The target is 5-hydroxyisourate hydrolase from Alphaproteobacteria.

Target sequence: MGKLTTHVLDVAKGLPAAGLRLELFSLSEDNKTFITNQTTNKDGRCEQPLAQGDQFPKGIYQIEFNVGDYFKSGSAKLPGFLGIVPVQFFVENVEENYHVPLIVSPYSYSTYRGS

Starting nanobody, numbered sequentially along the chain: EVQLVESGGGLVQPGGSLRLSCAASGRTDRTNVMAWFRQAPGQEREFVAGIYLYNDKPLYADSVRGRFTNSRDNSKNTLYLQMNSLRAEDTAVYYCAAGRASILSDTVKPSDIDYWGQGTLVTVSS

A model of the two together, with the target as the first chain:
Amino acid sequence: MGKLTTHVLDVAKGLPAAGLRLELFSLSEDNKTFITNQTTNKDGRCEQPLAQGDQFPKGIYQIEFNVGDYFKSGSAKLPGFLGIVPVQFFVENVEENYHVPLIVSPYSYSTYRGS
Amino acid sequence: EVQLVESGGGLVQPGGSLRLSCAASGRTDRTNVMAWFRQAPGQEREFVAGIYLYNDKPLYADSVRGRFTNSRDNSKNTLYLQMNSLRAEDTAVYYCAAGRASILSDTVKPSDIDYWGQGTLVTVSS
């Protein structure tokens, strides 16, 4: 039973990114369709998979991480360098788990397919 | 804002059928589910049927499974509820609803709902 999961690491602090909001979309041709949203917990993870089983068919998806709000100080006079970080990926094998983590600092990010 | 307008309620005999419609208008960003709830006098609103907007997957309460069919006309942003084999206990005000529910759940709770219609009365009586 295939699951979509993520984990967000704040490498500026060396800690999981807690309280980081993210959204999941399905993409087809010219359409971008909202699926669900979650916020990372104190371990930088979501309490539930972003999608699972028959709610997670083959297709193109995009996770949008609200990095800008996460790094914003109490005084938001100027937006930070990073705002919304989109990560688009293709799900081909619905039996597989897809782990799409984000490693982020105020000026850079990286992602990969984990396990 | 999302606006929901129900229609199709009425009086019907037991064993009969009725089709409810819900026309949705306005912005629907961050909404992932549309649903029907019903409320009988003196009772709380209860989930009847739902549909996830991104894949049109339907959900049904156990009490209506096999009798009610949820569907959607994507071009008109209209949700339908076909109610067959109606029973006296189906008598209620039916509400169209839109909100954000976990896609891993097999039900929709009233706390998941951001927008409610005004309701349409369905009476099942001899």
């Amino acid at each position: 039973m295939g699951k979509l999961t993520t984990h967000v690491l704040d490498v500026a602090k060396g800690l999981p990114a807690a309280g980081l909001r993210l959204e999941l979309f399905s993409l087809s041709e010219d359409n971008k369709t909202f699926i669900t949203n979650q916020t990372t917990n104190k371990d930088g993870r979501c309490e539930q998979p972003l999608a699972q089983g028959d709610q997670f068919p083959k297709g193109i998806y995009q996770i949008e991480f609200n990095v800008g709000d996460y790094f914003k100080s109490g005084s938001a006079k100027l937006p930070g360098f990073l705002g919304i970080v989109p990560v688009q990926f293709f799900v081909e094998n619905v039996e597989e788990n897809y782990h799409v983590p984000l490693i982020v600092s105020p000026y850079s990010y990286s992602t990969y397919r984990g396990s | 804002e999302v606006q929901l307008v129900e229609s199709g309620g009425g009086l019907v005999q037991p064993g009969g059928s009725l089709r409810l419609s819900c026309a949705a208008s306005g912005r629907t960003d961050r909404t992932n589910v549309m649903a029907w709830f019903r409320q009988a006098p003196g009772q709380e609103r209860e989930f009847v049927a739902g549909i996830y907007l991104y894949n049109d997957k339907p959900l049904y309460a156990d009490s209506v499974r096999g009798r009610f069919t949820n569907s959607r006309d994507n071009s008109k942003n209209t949700l339908y509820l076909q109610m067959n084999s109606l029973r006296a206990e189906d008598t209620a005000v039916y509400y169209c609803a839109a909100g954000r529910a976990s896609i891993l759940s097999d039900t929709v709770k009233p706390s998941d709902i951001d927008y409610w219609g005004q309701g349409t009365l369905v009476t099942v009586s001899s």

All structures and effects on binding described here are computed by a structure prediction model, and none is measured in the laboratory.

## Design 1: I103V

Binder I103, in CDR3, rests against target I35, T36, A51 and Q55, and its backbone hydrogen-bonds to Q55. With valine here, the design comes out far behind the start in the prediction, and the swap is dropped. The model cannot place the nanobody reliably. Valine is only one carbon smaller, so isoleucine's full reach probably matters in this partly hydrophobic patch.

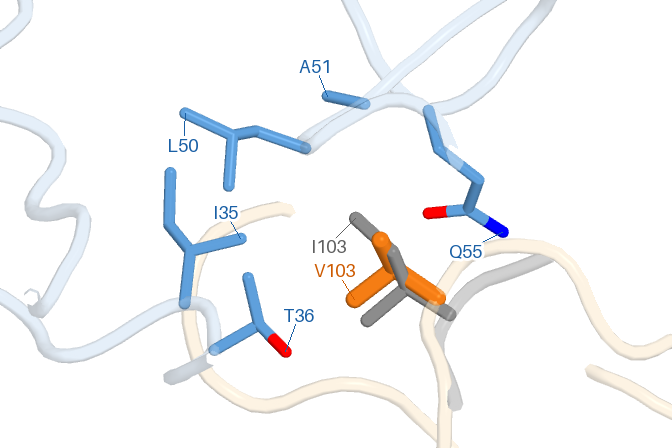
Binder swap I103V near target I35, T36, A51 and Q55, with the old side chain in gray, the new one in orange and target residues in blue. These views use one predicted model apiece and draw its polar contacts as dashes; some don't hold up in repeat predictions, and the text doesn't count them.

## Design 2: Y52R and R100Y

Binder Y52 in CDR2 lies against target Q55, and binder R100 in CDR3 against target F34 and N37. The pair ranks far worse than the start. No dependable pose emerges, so there are no new contacts to interpret. Losing the ring beside Q55 or adding one beside F34 could be responsible.

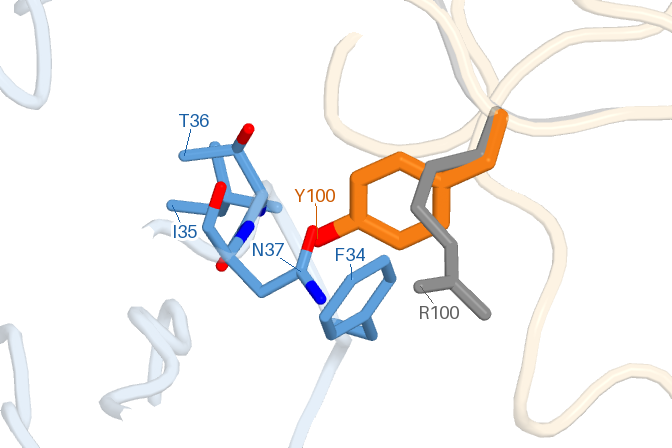
R100Y beside target F34 and N37, with the variant laid onto the earlier design's pose.

## Design 3: Y52W and R100Q

The same binder positions change, Y52 beside target Q55 and R100 beside target F34 and N37. Predicted binding is stronger, and this becomes the running best.

W52 keeps the contact with Q55, while Q100 stays against F34 and adds a hydrogen bond to N37. Tryptophan offers a broader flat face, and glutamine's amide is a natural partner for asparagine. Either swap or both may supply the gain.

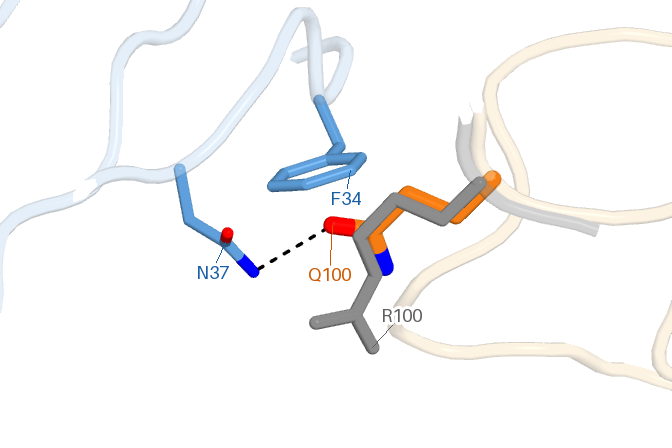
R100Q with target F34 and N37.

## Design 4: T31S and L104I

Binder T31 in CDR1 only grazes target F34, while binder L104 in CDR3 covers the target loop at Q48, P49, A51 and Q52. The design ranks worse than the running best and is set aside.

Both new residues keep their predecessors' partners. Elsewhere, binder N32 gains a hydrogen bond to target T36, and binder Q100 loses contact with target F34. That loss may contribute, but the contacts give no clear explanation.

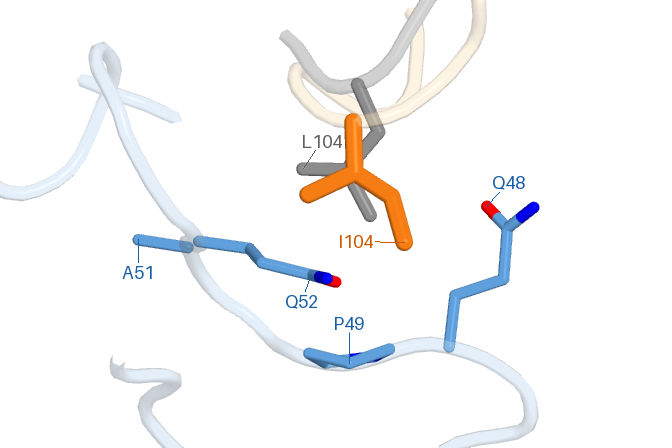
L104I against target Q48, P49, A51 and Q52.

## Design 5: Y54V and S102D

Binder Y54 in CDR2 presses against target I35 and Q55 and hydrogen-bonds to both the side chain and backbone of Q55. Binder S102 in CDR3 just brushes target Q48. This variant falls far behind the running best in the prediction, with no trustworthy placement on the target. Valine probably cannot cover the surface that the ring did, though the added negative charge at 102 may also cost something.

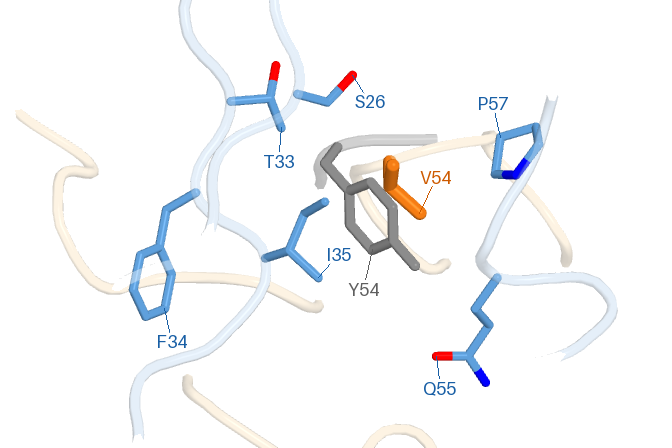
Y54V near target T33, I35 and Q55.

## Design 6: S102N

Binder S102, in slight contact with target Q48, now changes alone. The design comes out ahead in the prediction and takes over as the running best, carrying W52, Q100 and N102.

N102 hydrogen-bonds to Q48, although binder L104 loses contact with target P49. Asparagine reaches farther than serine, and its amide can both donate and accept hydrogen bonds, which likely suits the glutamine opposite.

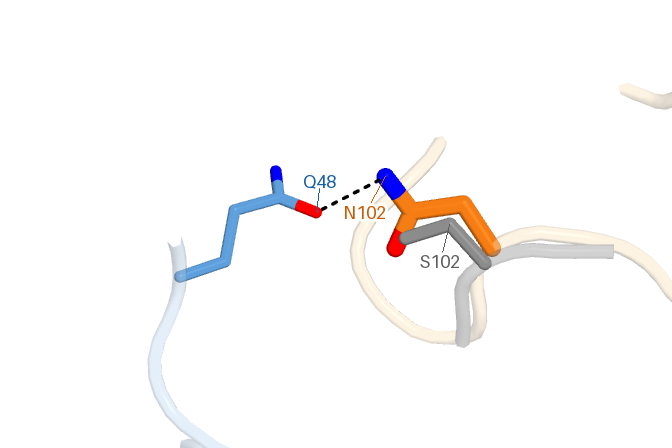
S102N beside target Q48.

## Design 7: I103V and L104G

Binder I103 contacts target I35 and A51, with its backbone bonded to Q55, and binder L104 sits against target Q48, A51 and Q52. Predicted binding is much weaker than for the running best, and the pose is too uncertain to read. Both swaps remove hydrophobic bulk, and glycine can also loosen the loop. Since I103V already does badly alone, the cost of L104G is unknown.

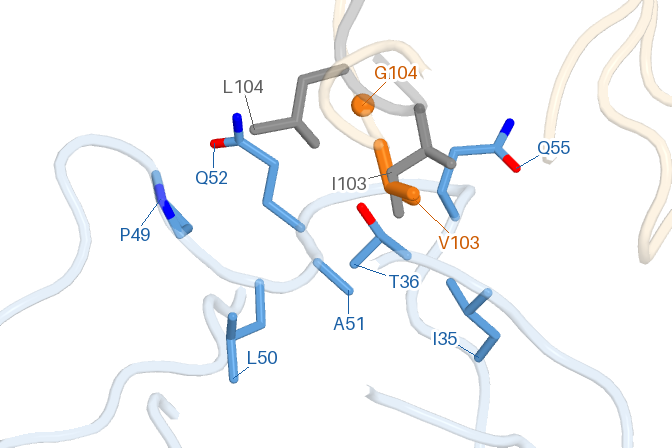
I103V and L104G near target I35, A51, Q52 and Q55.

## Design 8: K57Y and N102T

Binder K57 in CDR2 lies against target D54, and binder N102 hydrogen-bonds to target Q48. The variant ranks far below the running best, and the model finds no convincing complex. Tyrosine removes a positive charge beside an acidic residue, and threonine removes the amide facing Q48. Both losses are plausible causes.

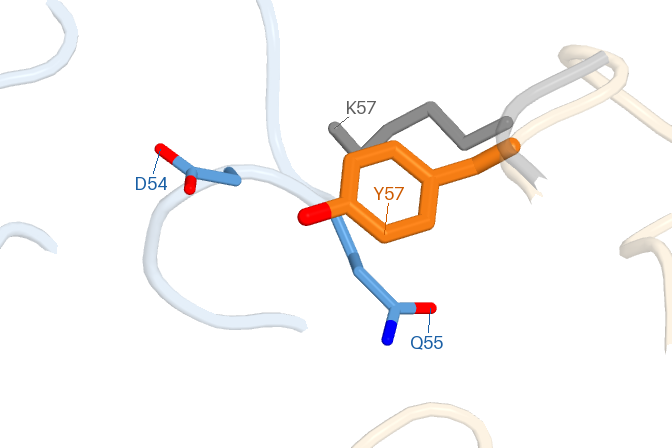
K57Y near target D54 and Q55.

## Design 9: Q100H and N102H

In the running best, binder Q100 leans on target F34 and binder N102 bonds to target Q48. With histidine at both positions, the design comes out far behind in the prediction.

H100 has no consistent partner, and H102 only skims target T36, N37, Q38 and Q48. Binder Y54 loses target T33, and binder L104 trades target Q48 and A51 for P49, while binder I103 gains target Q55. The rigid rings may be unable to take the amides' places without shifting CDR3.

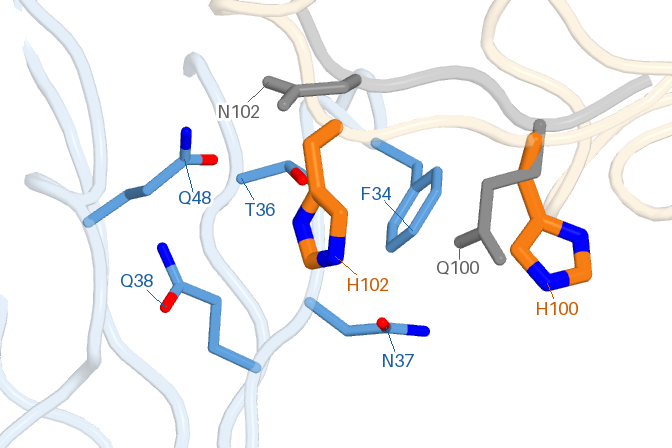
Q100H and N102H near target F34, T36, N37 and Q48.

## Design 10: R30M and N102Q

Binder R30 in CDR1 stretches across target E23, F25 and F34 and forms a salt bridge with E23. Binder N102 has its hydrogen bond to target Q48. Together the swaps rank far worse than the running best.

M30 still touches E23 and F34 but loses F25 and the salt bridge. Q102 only grazes target T36, binder L104 moves from target Q48 to P49, and binder I103 picks up target Q55. The missing charge probably hurts, and the longer amide may not fit the spacing to Q48.

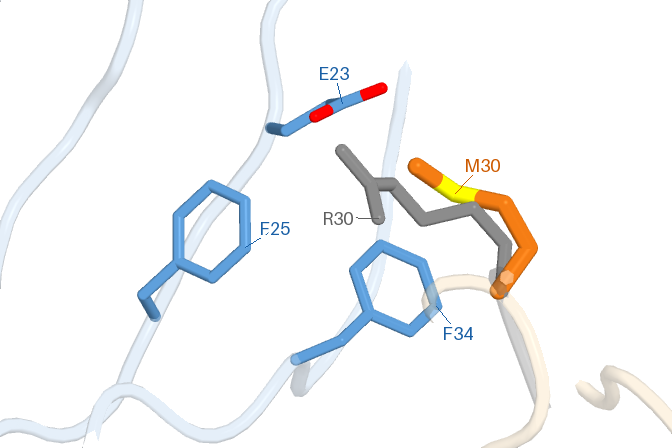
R30M against target E23, F25 and F34.

## Design 11: T31V and N102T

Binder T31 makes marginal contact with target F34, and binder N102 bonds to target Q48. Predicted binding is much weaker, so the running best stands.

V31 is as marginal as threonine was, and T102 keeps a hydrogen bond to Q48. Binder K57 loses target D54, while binder I103 gains target Q55. These small changes do not account well for so large a drop.

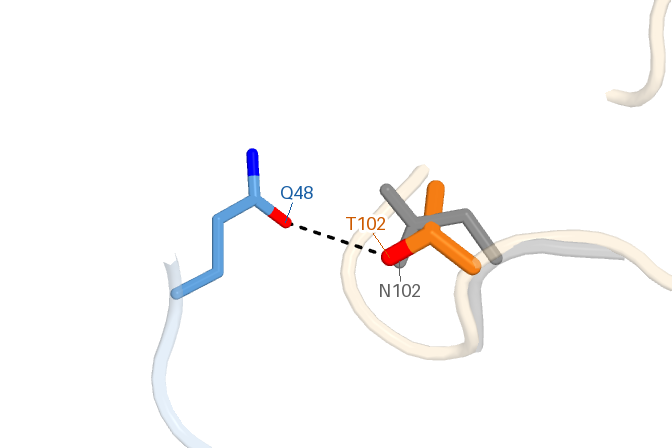
N102T beside target Q48.

## Design 12: R30Y

This single swap replaces binder R30, which spans target E23, F25 and F34 and pairs its charge with E23. It ranks far worse than the running best.

Y30 hydrogen-bonds to E23 and touches F34, but the salt bridge and the F25 contact are gone. As with methionine, a neutral side chain appears to be a poor substitute for arginine, which can both lie along aromatic rings and complement the glutamate.

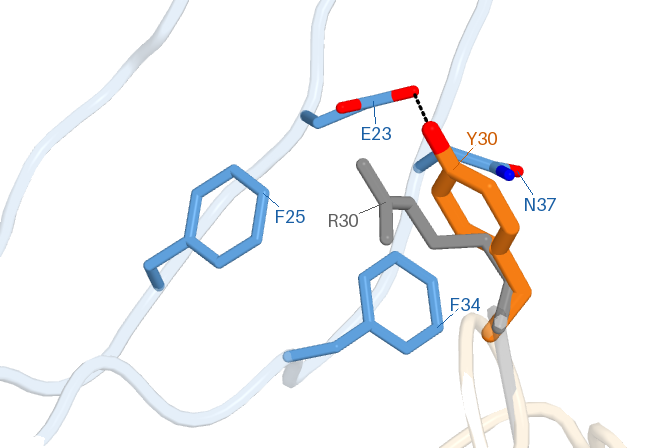
R30Y with target E23, F25 and F34.

## Design 13: L53F and L104I

Binder L53 in CDR2 lightly touches target T33, and binder L104 contacts target Q48, A51 and Q52. The prediction puts this design far behind the running best.

F53 finds no stable partner, and neighbouring binder Y54 loses T33. I104 keeps leucine's contacts and adds target P49. The larger ring may disturb CDR2, but L104I also appears in design 4, which ranks worse, so neither swap can be singled out.

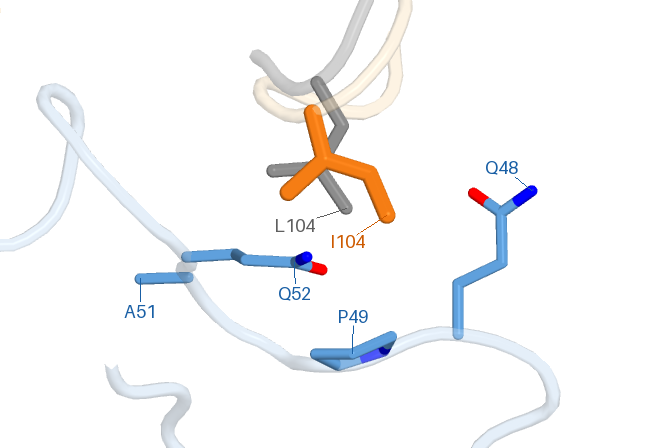
L104I beside target Q48, P49, A51 and Q52.

## Design 14: I103V and L104H

Binder I103 meets target I35 and A51 and bonds to Q55 through its backbone, while binder L104 rests on target Q48, A51 and Q52. Predicted binding is weaker than for the running best.

V103 touches target I35 and T36 but loses A51 and the backbone bond, and binder N55 also loses its hydrogen bond to target Q55. H104 keeps leucine's partners and adds contact with target P49, including a hydrogen bond to its backbone. That gain apparently cannot offset the losses around Q55.

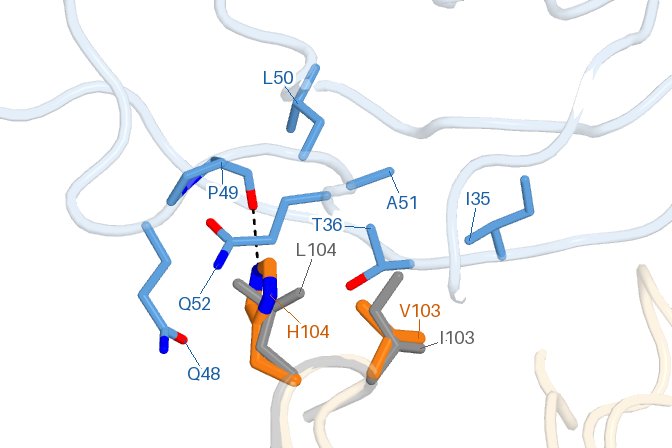
I103V and L104H near target I35, T36, P49, A51 and Q52.

## Design 15: N102T

Binder N102, the hydrogen-bond partner of target Q48, becomes threonine with no other change. The design ranks worse than the running best.

T102 makes no lasting contact, although binder I103 gains target Q55. Threonine does bond to Q48 in design 11, so its shorter side chain seems able to reach, but less reliably. The larger drops in designs 8 and 11 suggest that K57Y and T31V add costs of their own.

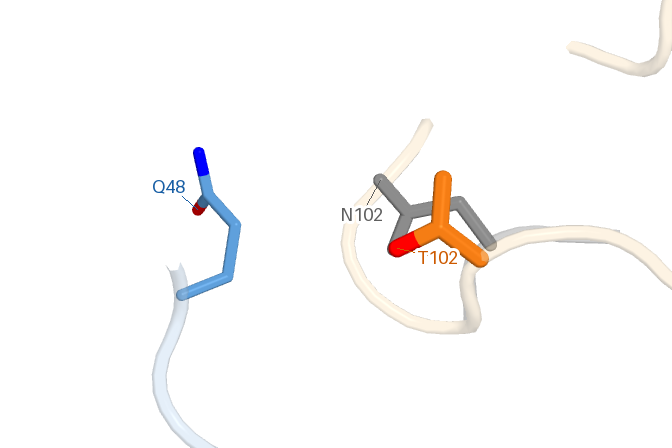
N102T near target Q48.

## Design 16: R30N and N32L

Both swaps are in CDR1. Binder R30 touches target F25 and F34 and forms the salt bridge with E23, while binder N32 lies against target F34 and hydrogen-bonds to the backbone of I35. The variant comes out far behind the running best in the prediction, without a credible pose. Asparagine lacks arginine's charge and reach, and leucine's side chain cannot hydrogen-bond, so CDR1 probably loses its polar hold on the target strands.

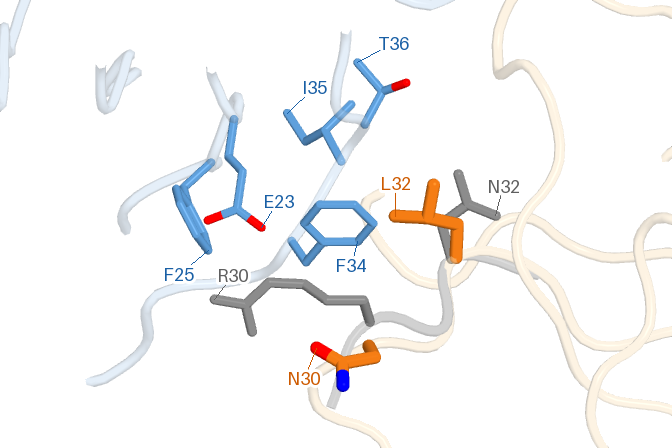
R30N and N32L near target E23, F25, F34 and I35, with the variant laid onto the earlier design's pose.

## Design 17: Y54V and L104I

Binder Y54 covers target T33, I35 and Q55 and hydrogen-bonds to the side chain and backbone of Q55. Binder L104 lies on target Q48, A51 and Q52. Predicted binding is much weaker than for the running best, and the model does not settle on a complex. Both designs with Y54V lose their pose, whereas the other L104I designs keep one, which points toward the missing ring at 54.

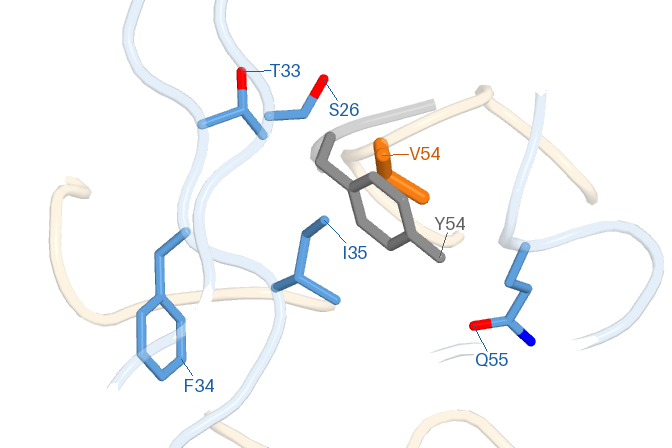
Y54V beside target T33, I35 and Q55.

## Design 18: Y54F and K57R

Binder Y54 has its ring against target T33, I35 and Q55, with hydrogen bonds to Q55. Binder K57 touches target D54, though without the salt bridge it makes in the starting design. This design ranks better and becomes the running best.

F54 gives up the hydrogen bonds but keeps the ring's contacts, suggesting that the ring matters more than the hydroxyl. R57 forms a salt bridge with D54, plausibly because its broad charged group meets the carboxylate more readily than lysine's tip. Binder I103 also regains target T36. Neither swap is tested alone, so the gain belongs to the pair.

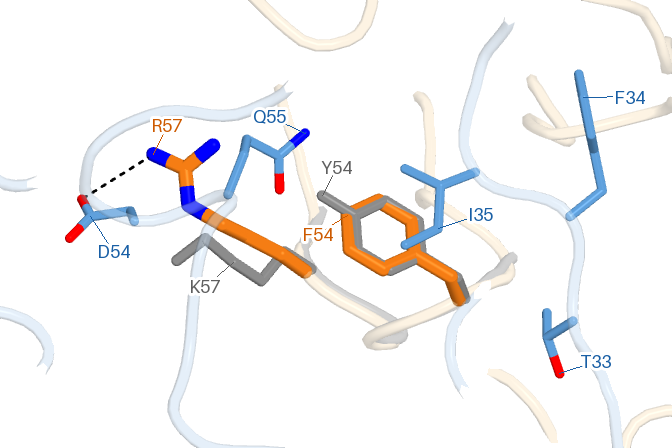
Y54F and K57R with target T33, I35, D54 and Q55.

## The overall best

Design 18 is the best overall, carrying Y52W, Y54F, K57R, R100Q and S102N. It ranks far better than the start, and the model is confident in its predicted interface.

Final sequence: EVQLVESGGGLVQPGGSLRLSCAASGRTDRTNVMAWFRQAPGQEREFVAGIWLFNDRPLYADSVRGRFTNSRDNSKNTLYLQMNSLRAEDTAVYYCAAGQANILSDTVKPSDIDYWGQGTLVTVSS

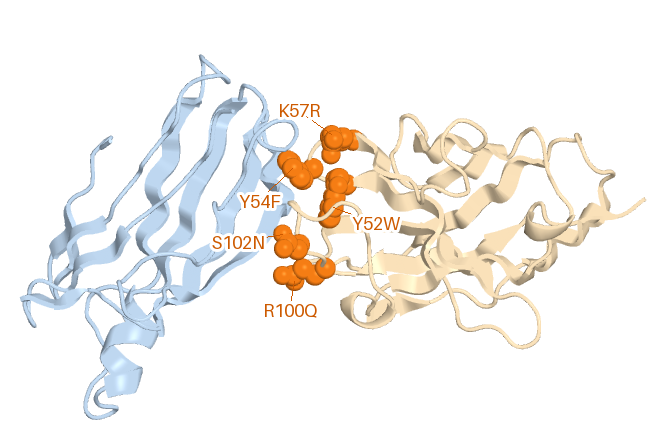
The whole final complex, with the target in pale blue, the binder in pale orange and the side chains that differ from the start as orange spheres.

## What this target wants

On the target's strands, the predictions favor a long, positive side chain at binder 30, where arginine pairs with target E23 and lies across F25 and F34. Neutral amides suit the neighbouring surface: binder N32 bonds to the backbone of target I35, and binder Q100 to target N37, with both resting on F34.

Around target Q55, they favor aromatic rings at binder 52 and 54, the latter also covering target T33 and I35 with no apparent need for a hydroxyl. Binder N55 supplies a hydrogen bond to Q55, and a positive residue at binder 57, arginine in the best design, faces target D54.

In CDR3, they favor asparagine at 102 for target Q48, isoleucine at 103 for target I35, T36 and A51, and leucine at 104 for the target loop from Q48 to Q52.

The clearest things to avoid, each shown by a single swap, are valine at 103, tyrosine at 30 and, less severely, threonine at 102. Paired swaps also argue against other neutral residues at 30, losing the rings at 52 or 54, removing the charge at 57, and placing rings at 100 or longer side chains at 102, though their individual predicted costs remain uncertain.